# Mutations in a nanobody against a Helicobacter DUF3240 protein

The starting design is a nanobody modelled against a helical face of a DUF3240 domain-containing protein from Helicobacter. All structures and effects on binding here are computed, not measured.

Target: MQNQTLSIDIYFKDTLKDAIVDMLLEDGYDDFFYIPCAKYASNFLLQSASEQVSGRQEYGLFRMFIDEQKAQFIINKLLQAFGKEDMRIYTHCTTQI

Starting binder: QGQLVESGGGLVQPGGSLRLSCADAGDGLSISIVAWYRQAPGKERELVARIYTGGYTDYADFVKGRFTISRDNAKSTLYLQMNSLKPEDTAMYYCARRRIIGGRFSARYWGQGTRVTVSA

This is the structural model for those sequences.
Amino acid sequence: MQNQTLSIDIYFKDTLKDAIVDMLLEDGYDDFFYIPCAKYASNFLLQSASEQVSGRQEYGLFRMFIDEQKAQFIINKLLQAFGKEDMRIYTHCTTQI
Amino acid sequence: QGQLVESGGGLVQPGGSLRLSCADAGDGLSISIVAWYRQAPGKERELVARIYTGGYTDYADFVKGRFTISRDNAKSTLYLQMNSLKPEDTAMYYCARRRIIGGRFSARYWGQGTRVTVSA
Repeated sequence: MQNQTLSIDIYFKDTLKDAIVDMLLEDGYDDFFYIPCAKYASNFLLQSASEQVSGRQEYGLFRMFIDEQKAQFIINKLLQAFGKEDMRIYTHCTTQI
Repeated sequence: QGQLVESGGGLVQPGGSLRLSCADAGDGLSISIVAWYRQAPGKERELVARIYTGGYTDYADFVKGRFTISRDNAKSTLYLQMNSLKPEDTAMYYCARRRIIGGRFSARYWGQGTRVTVSA
């Protein structure tokens, strides 16, 4: 019965944006949303002059909706490629109407 | 436009090693997804190894740690180190690249290939 669709939310430091897009598209994941954002962070994570003035790091969010079976593969690959320091991935169960 | 030129192929005994090189006349390797493919007679061309623009590498399952893909951006050269070669590795080996521009792939550029023969 249940063909569970997951929302995959990929938060990433802006410097990783192009590399993540290249991997997603090369691997055939060509349907995702991009939302620019900023991440509030402690002083020791703020490295540029702009970040030190604002208290924020430039980040982005990719959101995609894919079948649960496919999600594990792409999540594992992204984590192997980019690690967890400058990228976080969250999943949510969703229902498409 | 770029032209990719492969070299380093040849005849080798099982268990031997070869290092394939792919020179890119342009400087597009650093901004491209780059890969080695192979094609045995009567079979479809298949991925061997790939480097994504961020530097992550992946390999086909049949490689099993025997091959290593690398690139030298200063020399605009892509490499494939092939160790522990088997007769089933006999194929024409092609290097390839493409990039994403404005959310679309460029054309994939192919070399003419270099032949690898592993004879018992």

Numbering runs sequentially along each chain, with no antibody scheme. The binder's CDR1 loop rests Ile33 on target Asp22 and Glu26. In CDR2, Arg50 pairs with target Glu26 and Asp27, Asp58 pairs with target Lys77, and Thr53 hydrogen-bonds to target Asp22, while binder Tyr52 and Tyr56 lie against target Met23 and Lys77. In CDR3, Arg98 pairs with target Glu26, and Ile100 and Phe105 touch target Leu25.

Each trial makes one mutation in the reference, the best binder so far, and is judged against it.

1. Problem: Is Thr53Pro predicted to be tolerated without loss of affinity? Solution: No, predicted affinity falls sharply. Binder Thr53 touches and hydrogen-bonds to target Asp22, whereas the variant has no reliable placement. Proline lacks both a hydroxyl and a backbone NH and restricts the loop, any of which could matter.

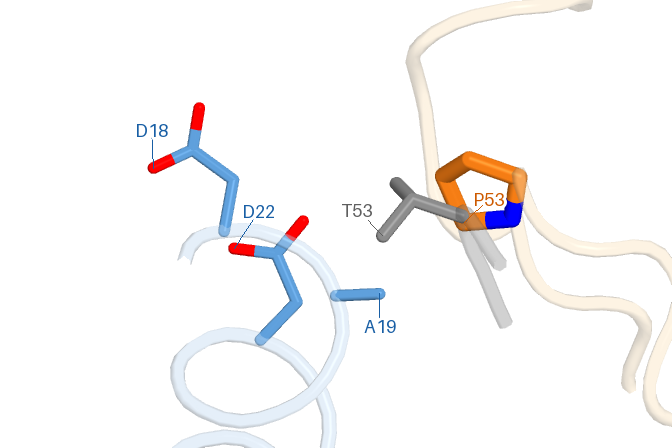
Thr53Pro laid onto the reference pose by target Asp18, Ala19 and Asp22, with the old side chain gray, the new orange and target residues blue. Each close-up shows one of several predicted models, with close polar atoms joined by dashes; the text goes by what most predictions agree on, which may be fewer bonds.

2. Problem: Is Phe105Leu likely to harm binding? Solution: No, it is likely beneficial, and it is carried forward. Leucine in CDR3 meets target Leu25 and Glu26, just as phenylalanine does. The partners alone do not explain the gain, though a smaller, nonaromatic side chain may fit them better.

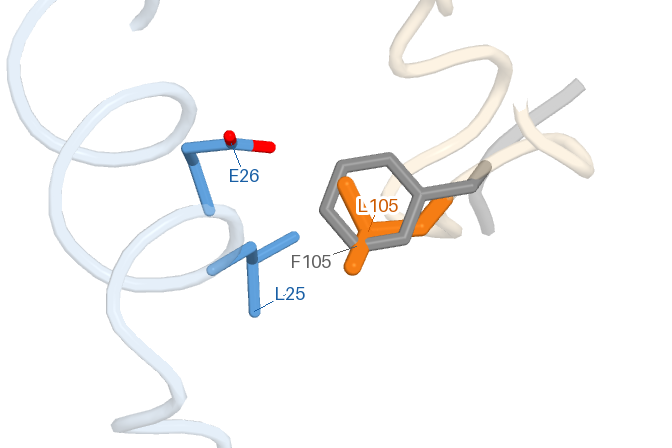
Phe105Leu beside target Leu25 and Glu26.

3. Problem: Suppose Asp58Glu is introduced. What happens to binding? Solution: It is predicted to weaken greatly. Binder Asp58 forms a salt bridge with target Lys77, but the glutamate variant cannot be placed with confidence. Since the charge is conserved, the extra methylene is the likely difficulty.

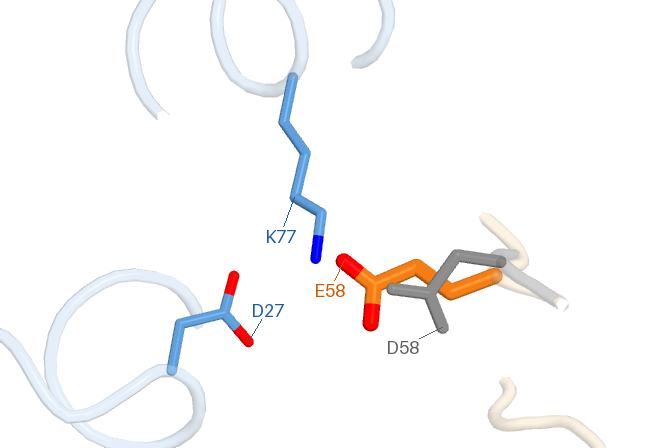
Asp58Glu laid onto the reference pose, with target Asp27 and Lys77.

4. Problem: True or false: with Gly54Ser, the binder is expected to bind less well than the reference. Solution: False; predicted binding improves, and this becomes the reference. Gly54 in CDR2 only grazes target Ala19, while serine rests against target Phe82. Adding a side chain probably fills space that glycine leaves empty.

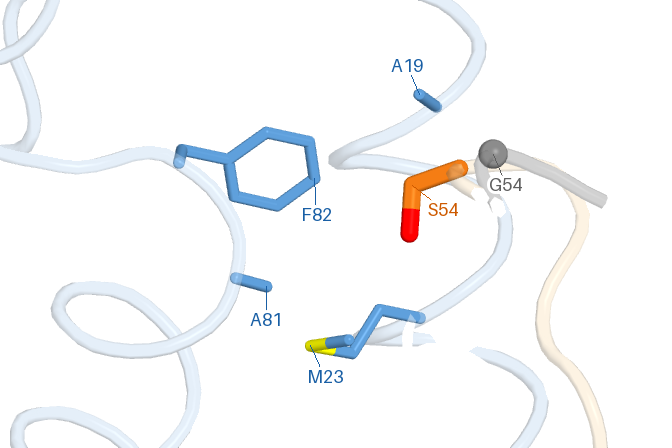
Gly54Ser among target Ala19, Met23, Ala81 and Phe82.

5. Problem: Does predicted affinity hold up under Tyr52Thr? Solution: No, it drops steeply. Binder Tyr52 lies against target Met23, Glu26 and Asp27 and hydrogen-bonds to Asp27 and Lys77. No dependable pose emerges with threonine, which has a hydroxyl but is presumably too short to span these partners.

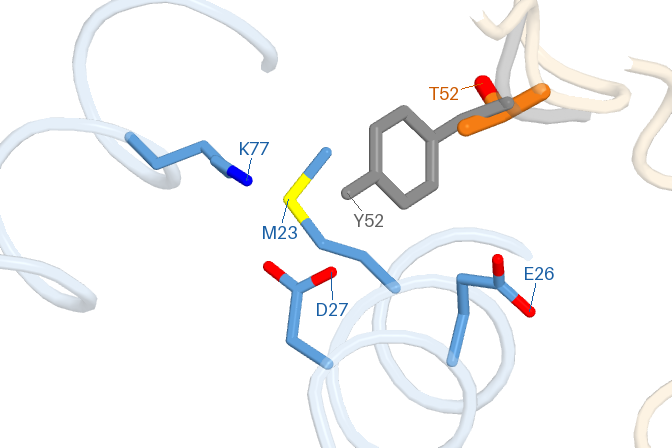
Tyr52Thr laid onto the reference pose, with target Met23, Glu26, Asp27 and Lys77.

6. Problem: Is Tyr52Lys likely to be harmful to binding? Solution: Yes, it is predicted to be very harmful, and the binder's placement becomes uncertain. Lysine might seem suited to target Glu26 and Asp27, but it probably cannot replace the tyrosine's flat ring and precisely held hydroxyl. Target Lys77 may also repel it.

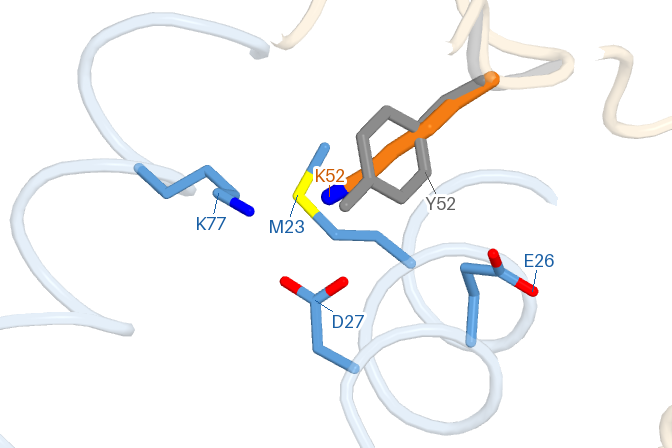
Tyr52Lys laid onto the reference pose, with target Met23, Glu26, Asp27 and Lys77.

7. Problem: Suppose the binder carries Ser54Val. How does binding respond? Solution: Little change is predicted, so Ser54 stays. Both side chains touch target Phe82. This suggests that a little bulk matters more at this CDR2 position than the serine hydroxyl does.

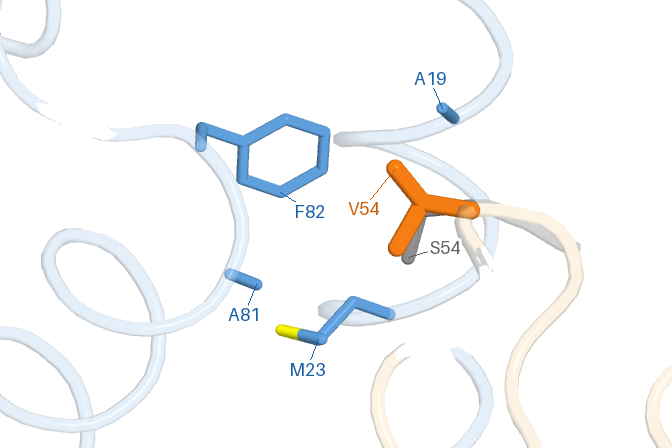
Ser54Val among target Ala19, Met23, Ala81 and Phe82.

8. Problem: True or false: Arg108Asp lowers predicted binding. Solution: True, the variant is expected to bind less well. In the reference, Arg108 of CDR3 forms a salt bridge with target Glu26, whereas aspartate makes no lasting target contact. A short, negative side chain cannot pair with that glutamate, which plausibly explains the loss.

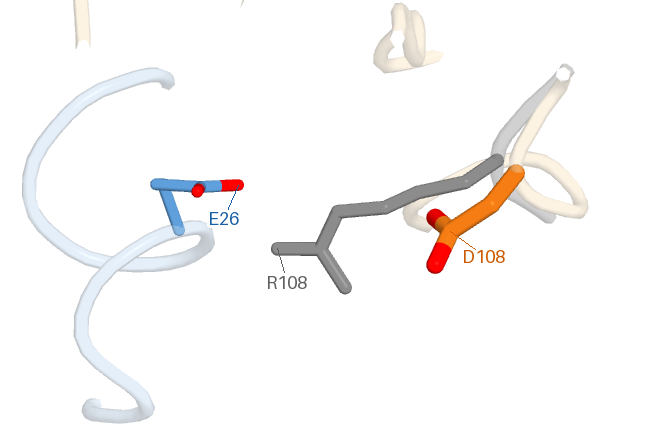
Arg108Asp with target Glu26.

9. Problem: Is Gly103Asn tolerated without loss of predicted affinity? Solution: Yes, it is about unchanged, and the reference keeps glycine. Either residue in CDR3 merely brushes target Leu25. Elsewhere, binder Ile100 trades target Leu25 for Val21, and binder Asp58 comes near the like charge of target Asp27, with no clear net effect.

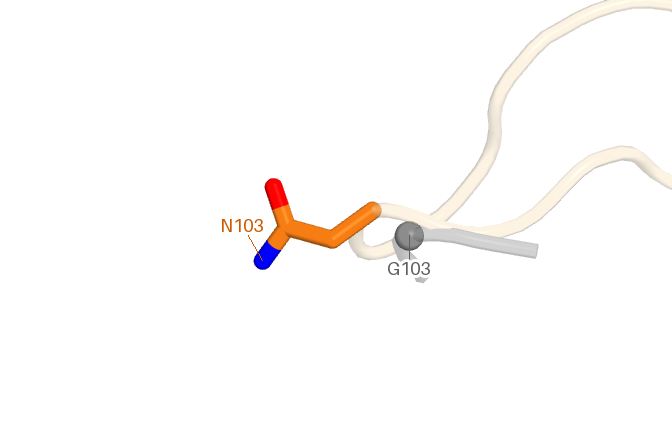
Gly103Asn, with no target residue close enough to be drawn.

10. Problem: Is Arg50Asn likely to damage binding? Solution: Yes, the predicted damage is severe. Binder Arg50 forms salt bridges with target Glu26 and Asp27, despite lying near the positive target Lys77. Asparagine yields no trustworthy pose, probably because it has neither the charge nor the reach to engage both acids.

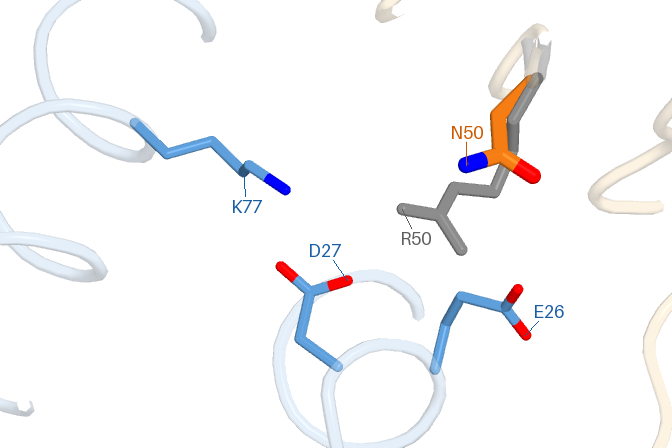
Arg50Asn laid onto the reference pose, with target Glu26, Asp27 and Lys77.

11. Problem: Suppose Ile33Trp is made. What becomes of binding? Solution: It is expected to be far weaker. Ile33 in CDR1 fits against target Asp22 and Glu26, while the tryptophan variant finds no convincing position. Its large double ring may crowd the target helix.

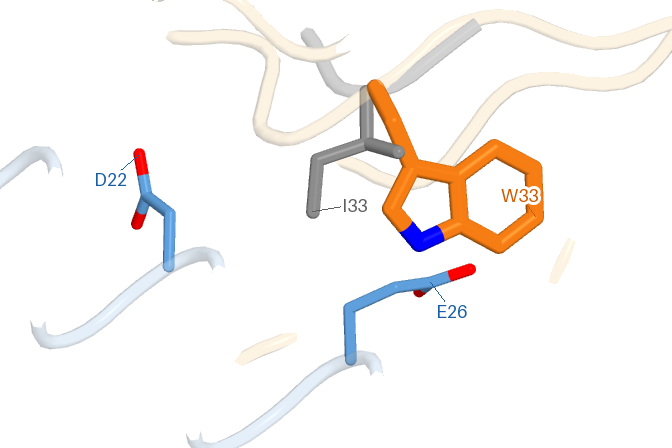
Ile33Trp laid onto the reference pose, with target Asp22 and Glu26.

12. Problem: True or false: with Ser54 and Leu105 now in the binder, Thr53Pro reduces predicted binding. Solution: True, and by a wide margin. The hydrogen bond to target Asp22 disappears and the binder shifts, setting proline against target Leu16 and Phe82. Binder Ile33 leaves target Asp22 and Glu26 for Ala19, binder Ile31 meets target Thr15 and Leu16, and binder Arg50 loses its packing against target Glu26. Threonine thus appears to help hold the binder in register.

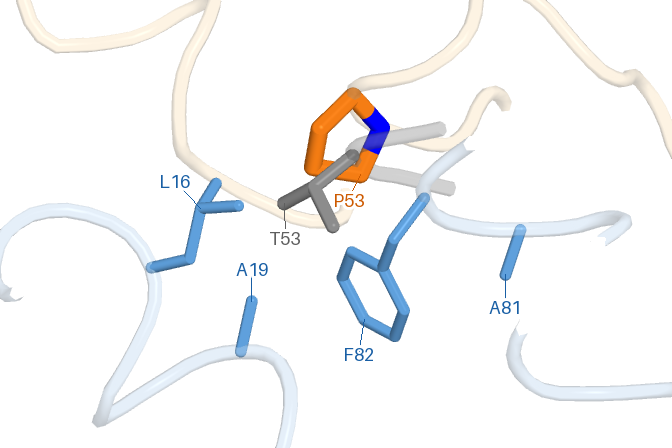
Thr53Pro with the reference laid onto the new pose, by target Leu16, Ala19, Ala81 and Phe82.

13. Problem: Can the binder accept Tyr52Phe without losing predicted affinity? Solution: No, the computed loss is large. Without the hydroxyl, the hydrogen bonds to target Asp27 and Lys77 vanish, and the ring keeps target Met23 but exchanges Glu26 and Asp27 for Ala81 and Phe82. Binder Arg50 and Ile100 also lose their packing against target Glu26 and Leu25, respectively. A ring alone seems insufficient here.

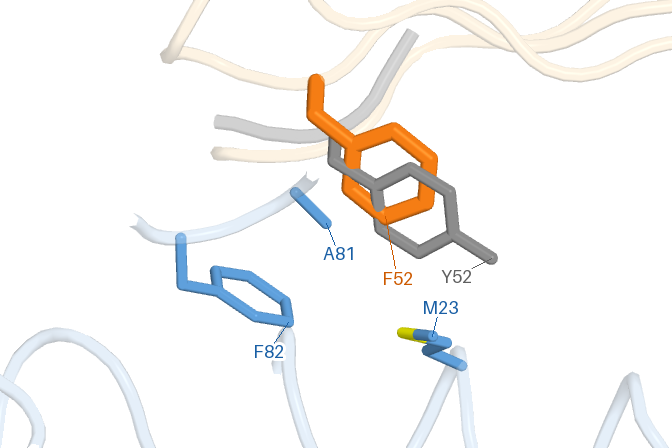
Tyr52Phe with the reference laid onto the new pose, by target Met23, Ala81 and Phe82.

14. Problem: Is Asp58Thr likely to harm binding? Solution: Yes, predicted binding is much poorer. The salt bridge from CDR2 to target Lys77 gives way to a glancing contact. Together with Asp58Glu, this suggests that the position needs both a negative charge and aspartate's short reach.

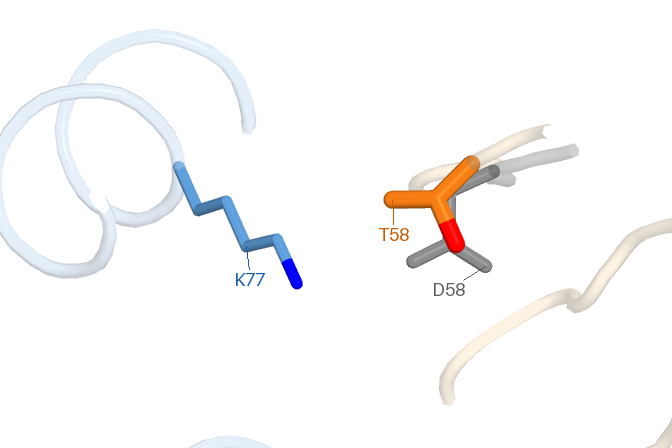
Asp58Thr beside target Lys77.

15. Problem: Suppose Arg108His is introduced. What happens to binding? Solution: It is predicted to weaken drastically, and the pose becomes unreliable. Histidine is shorter than arginine and mostly uncharged at neutral pH, so it probably cannot keep the salt bridge to target Glu26. The contacts do not explain why it costs more than aspartate.

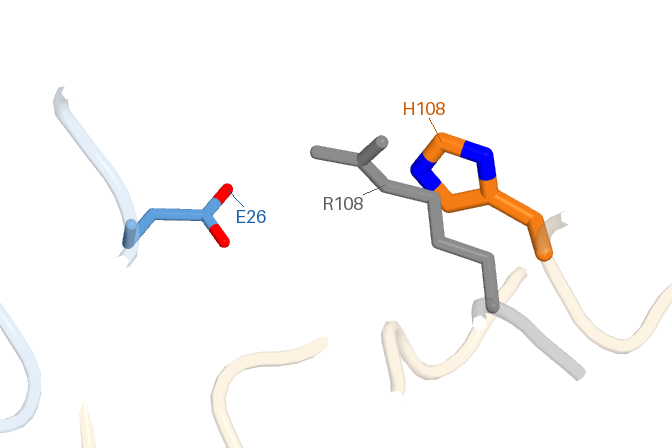
Arg108His laid onto the reference pose, with target Glu26.

16. Problem: True or false: with Ile100Leu, modelled binding falls below that of the reference. Solution: False; it improves, and the mutation is kept. This CDR3 side chain moves from target Asp22 and Leu25 to Asp18 and Val21, one helical turn away, and binder Leu105 gains target Asp22. The two leucines may cover the helix better, even though binder Asp58 now sits near the like-charged target Asp27.

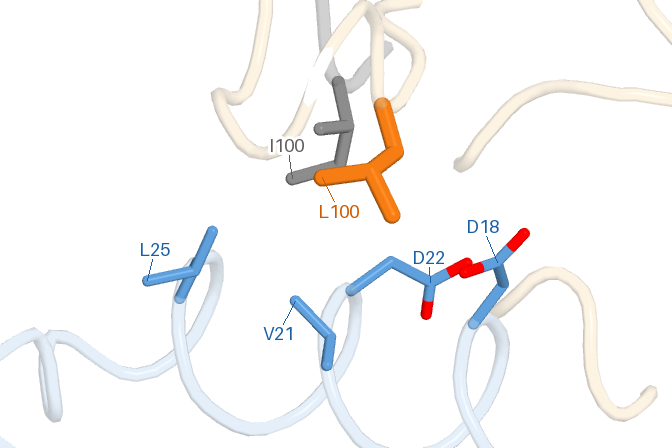
Ile100Leu with target Asp18, Val21, Asp22 and Leu25.

17. Problem: Is Arg50Val expected to preserve affinity? Solution: No, predicted affinity falls heavily. Valine cannot form arginine's salt bridges to target Glu26 and Asp27, and the variant has no well-defined pose. As with asparagine, losing a long, positive side chain from CDR2 is the likely cause.

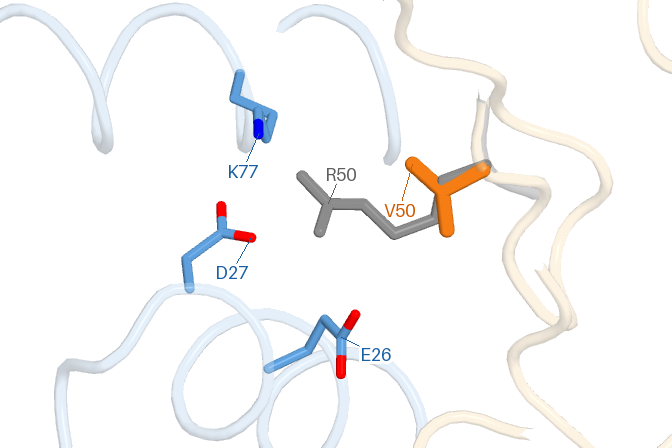
Arg50Val laid onto the reference pose, with target Glu26, Asp27 and Lys77.

18. Problem: Is Leu100Val likely to be harmful to binding? Solution: No, it is predicted to be neutral, and Leu100 stays. Valine leaves target Asp18 and Val21 for Asp22 and Leu25, and binder Leu105 loses target Asp22. These resemble isoleucine's contacts, so the change of partners cannot by itself explain leucine's advantage over isoleucine.

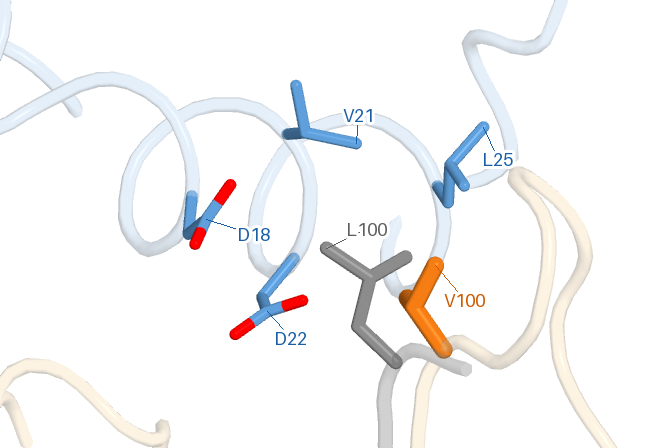
Leu100Val with target Asp18, Val21, Asp22 and Leu25.

19. Problem: Suppose the binder carries Leu105Tyr. How does binding respond? Solution: It is expected to weaken. Leucine touches target Asp22, Leu25 and Glu26, whereas tyrosine keeps only Leu25, and binder Leu100 loses target Asp18. As with phenylalanine, an aromatic ring seems to suit this CDR3 site less well than leucine.

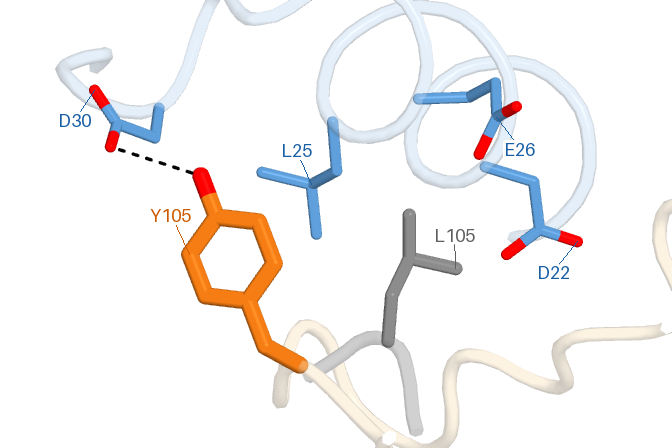
Leu105Tyr with target Asp22, Leu25, Glu26 and Asp30.

The best design overall is Gly54Ser/Ile100Leu/Phe105Leu, from trial 16. It has a confidently modelled interface and is predicted to bind far better than the start.

Final binder: QGQLVESGGGLVQPGGSLRLSCADAGDGLSISIVAWYRQAPGKERELVARIYTSGYTDYADFVKGRFTISRDNAKSTLYLQMNSLKPEDTAMYYCARRRLIGGRLSARYWGQGTRVTVSA

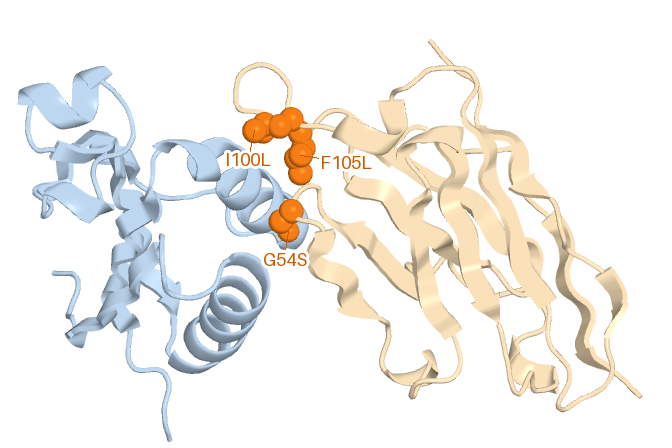
The whole final complex, with the target pale blue, the binder pale orange and the side chains of Gly54Ser/Ile100Leu/Phe105Leu as orange spheres.

The predictions favor a binder that closely matches the charged patch formed by target Asp22, Glu26, Asp27 and Lys77. On the binder, that means arginine at 50 and 108 to reach the acids, tyrosine with its hydroxyl at 52, a hydrogen-bonding threonine at 53 and aspartate at 58 for the lysine. Binder Tyr56 and Arg98 also sit in the interface, though no trial tests them.

Around this core, the predictions favor modest side chains on the binder: isoleucine at 33, serine or valine at 54, leucine or valine at 100 and leucine at 105, while 103 accepts glycine or asparagine. They argue against large rings at 33 and 105, proline at 53, removing the positive charge at 50 or 108, and even conservative substitutions at 52 and 58.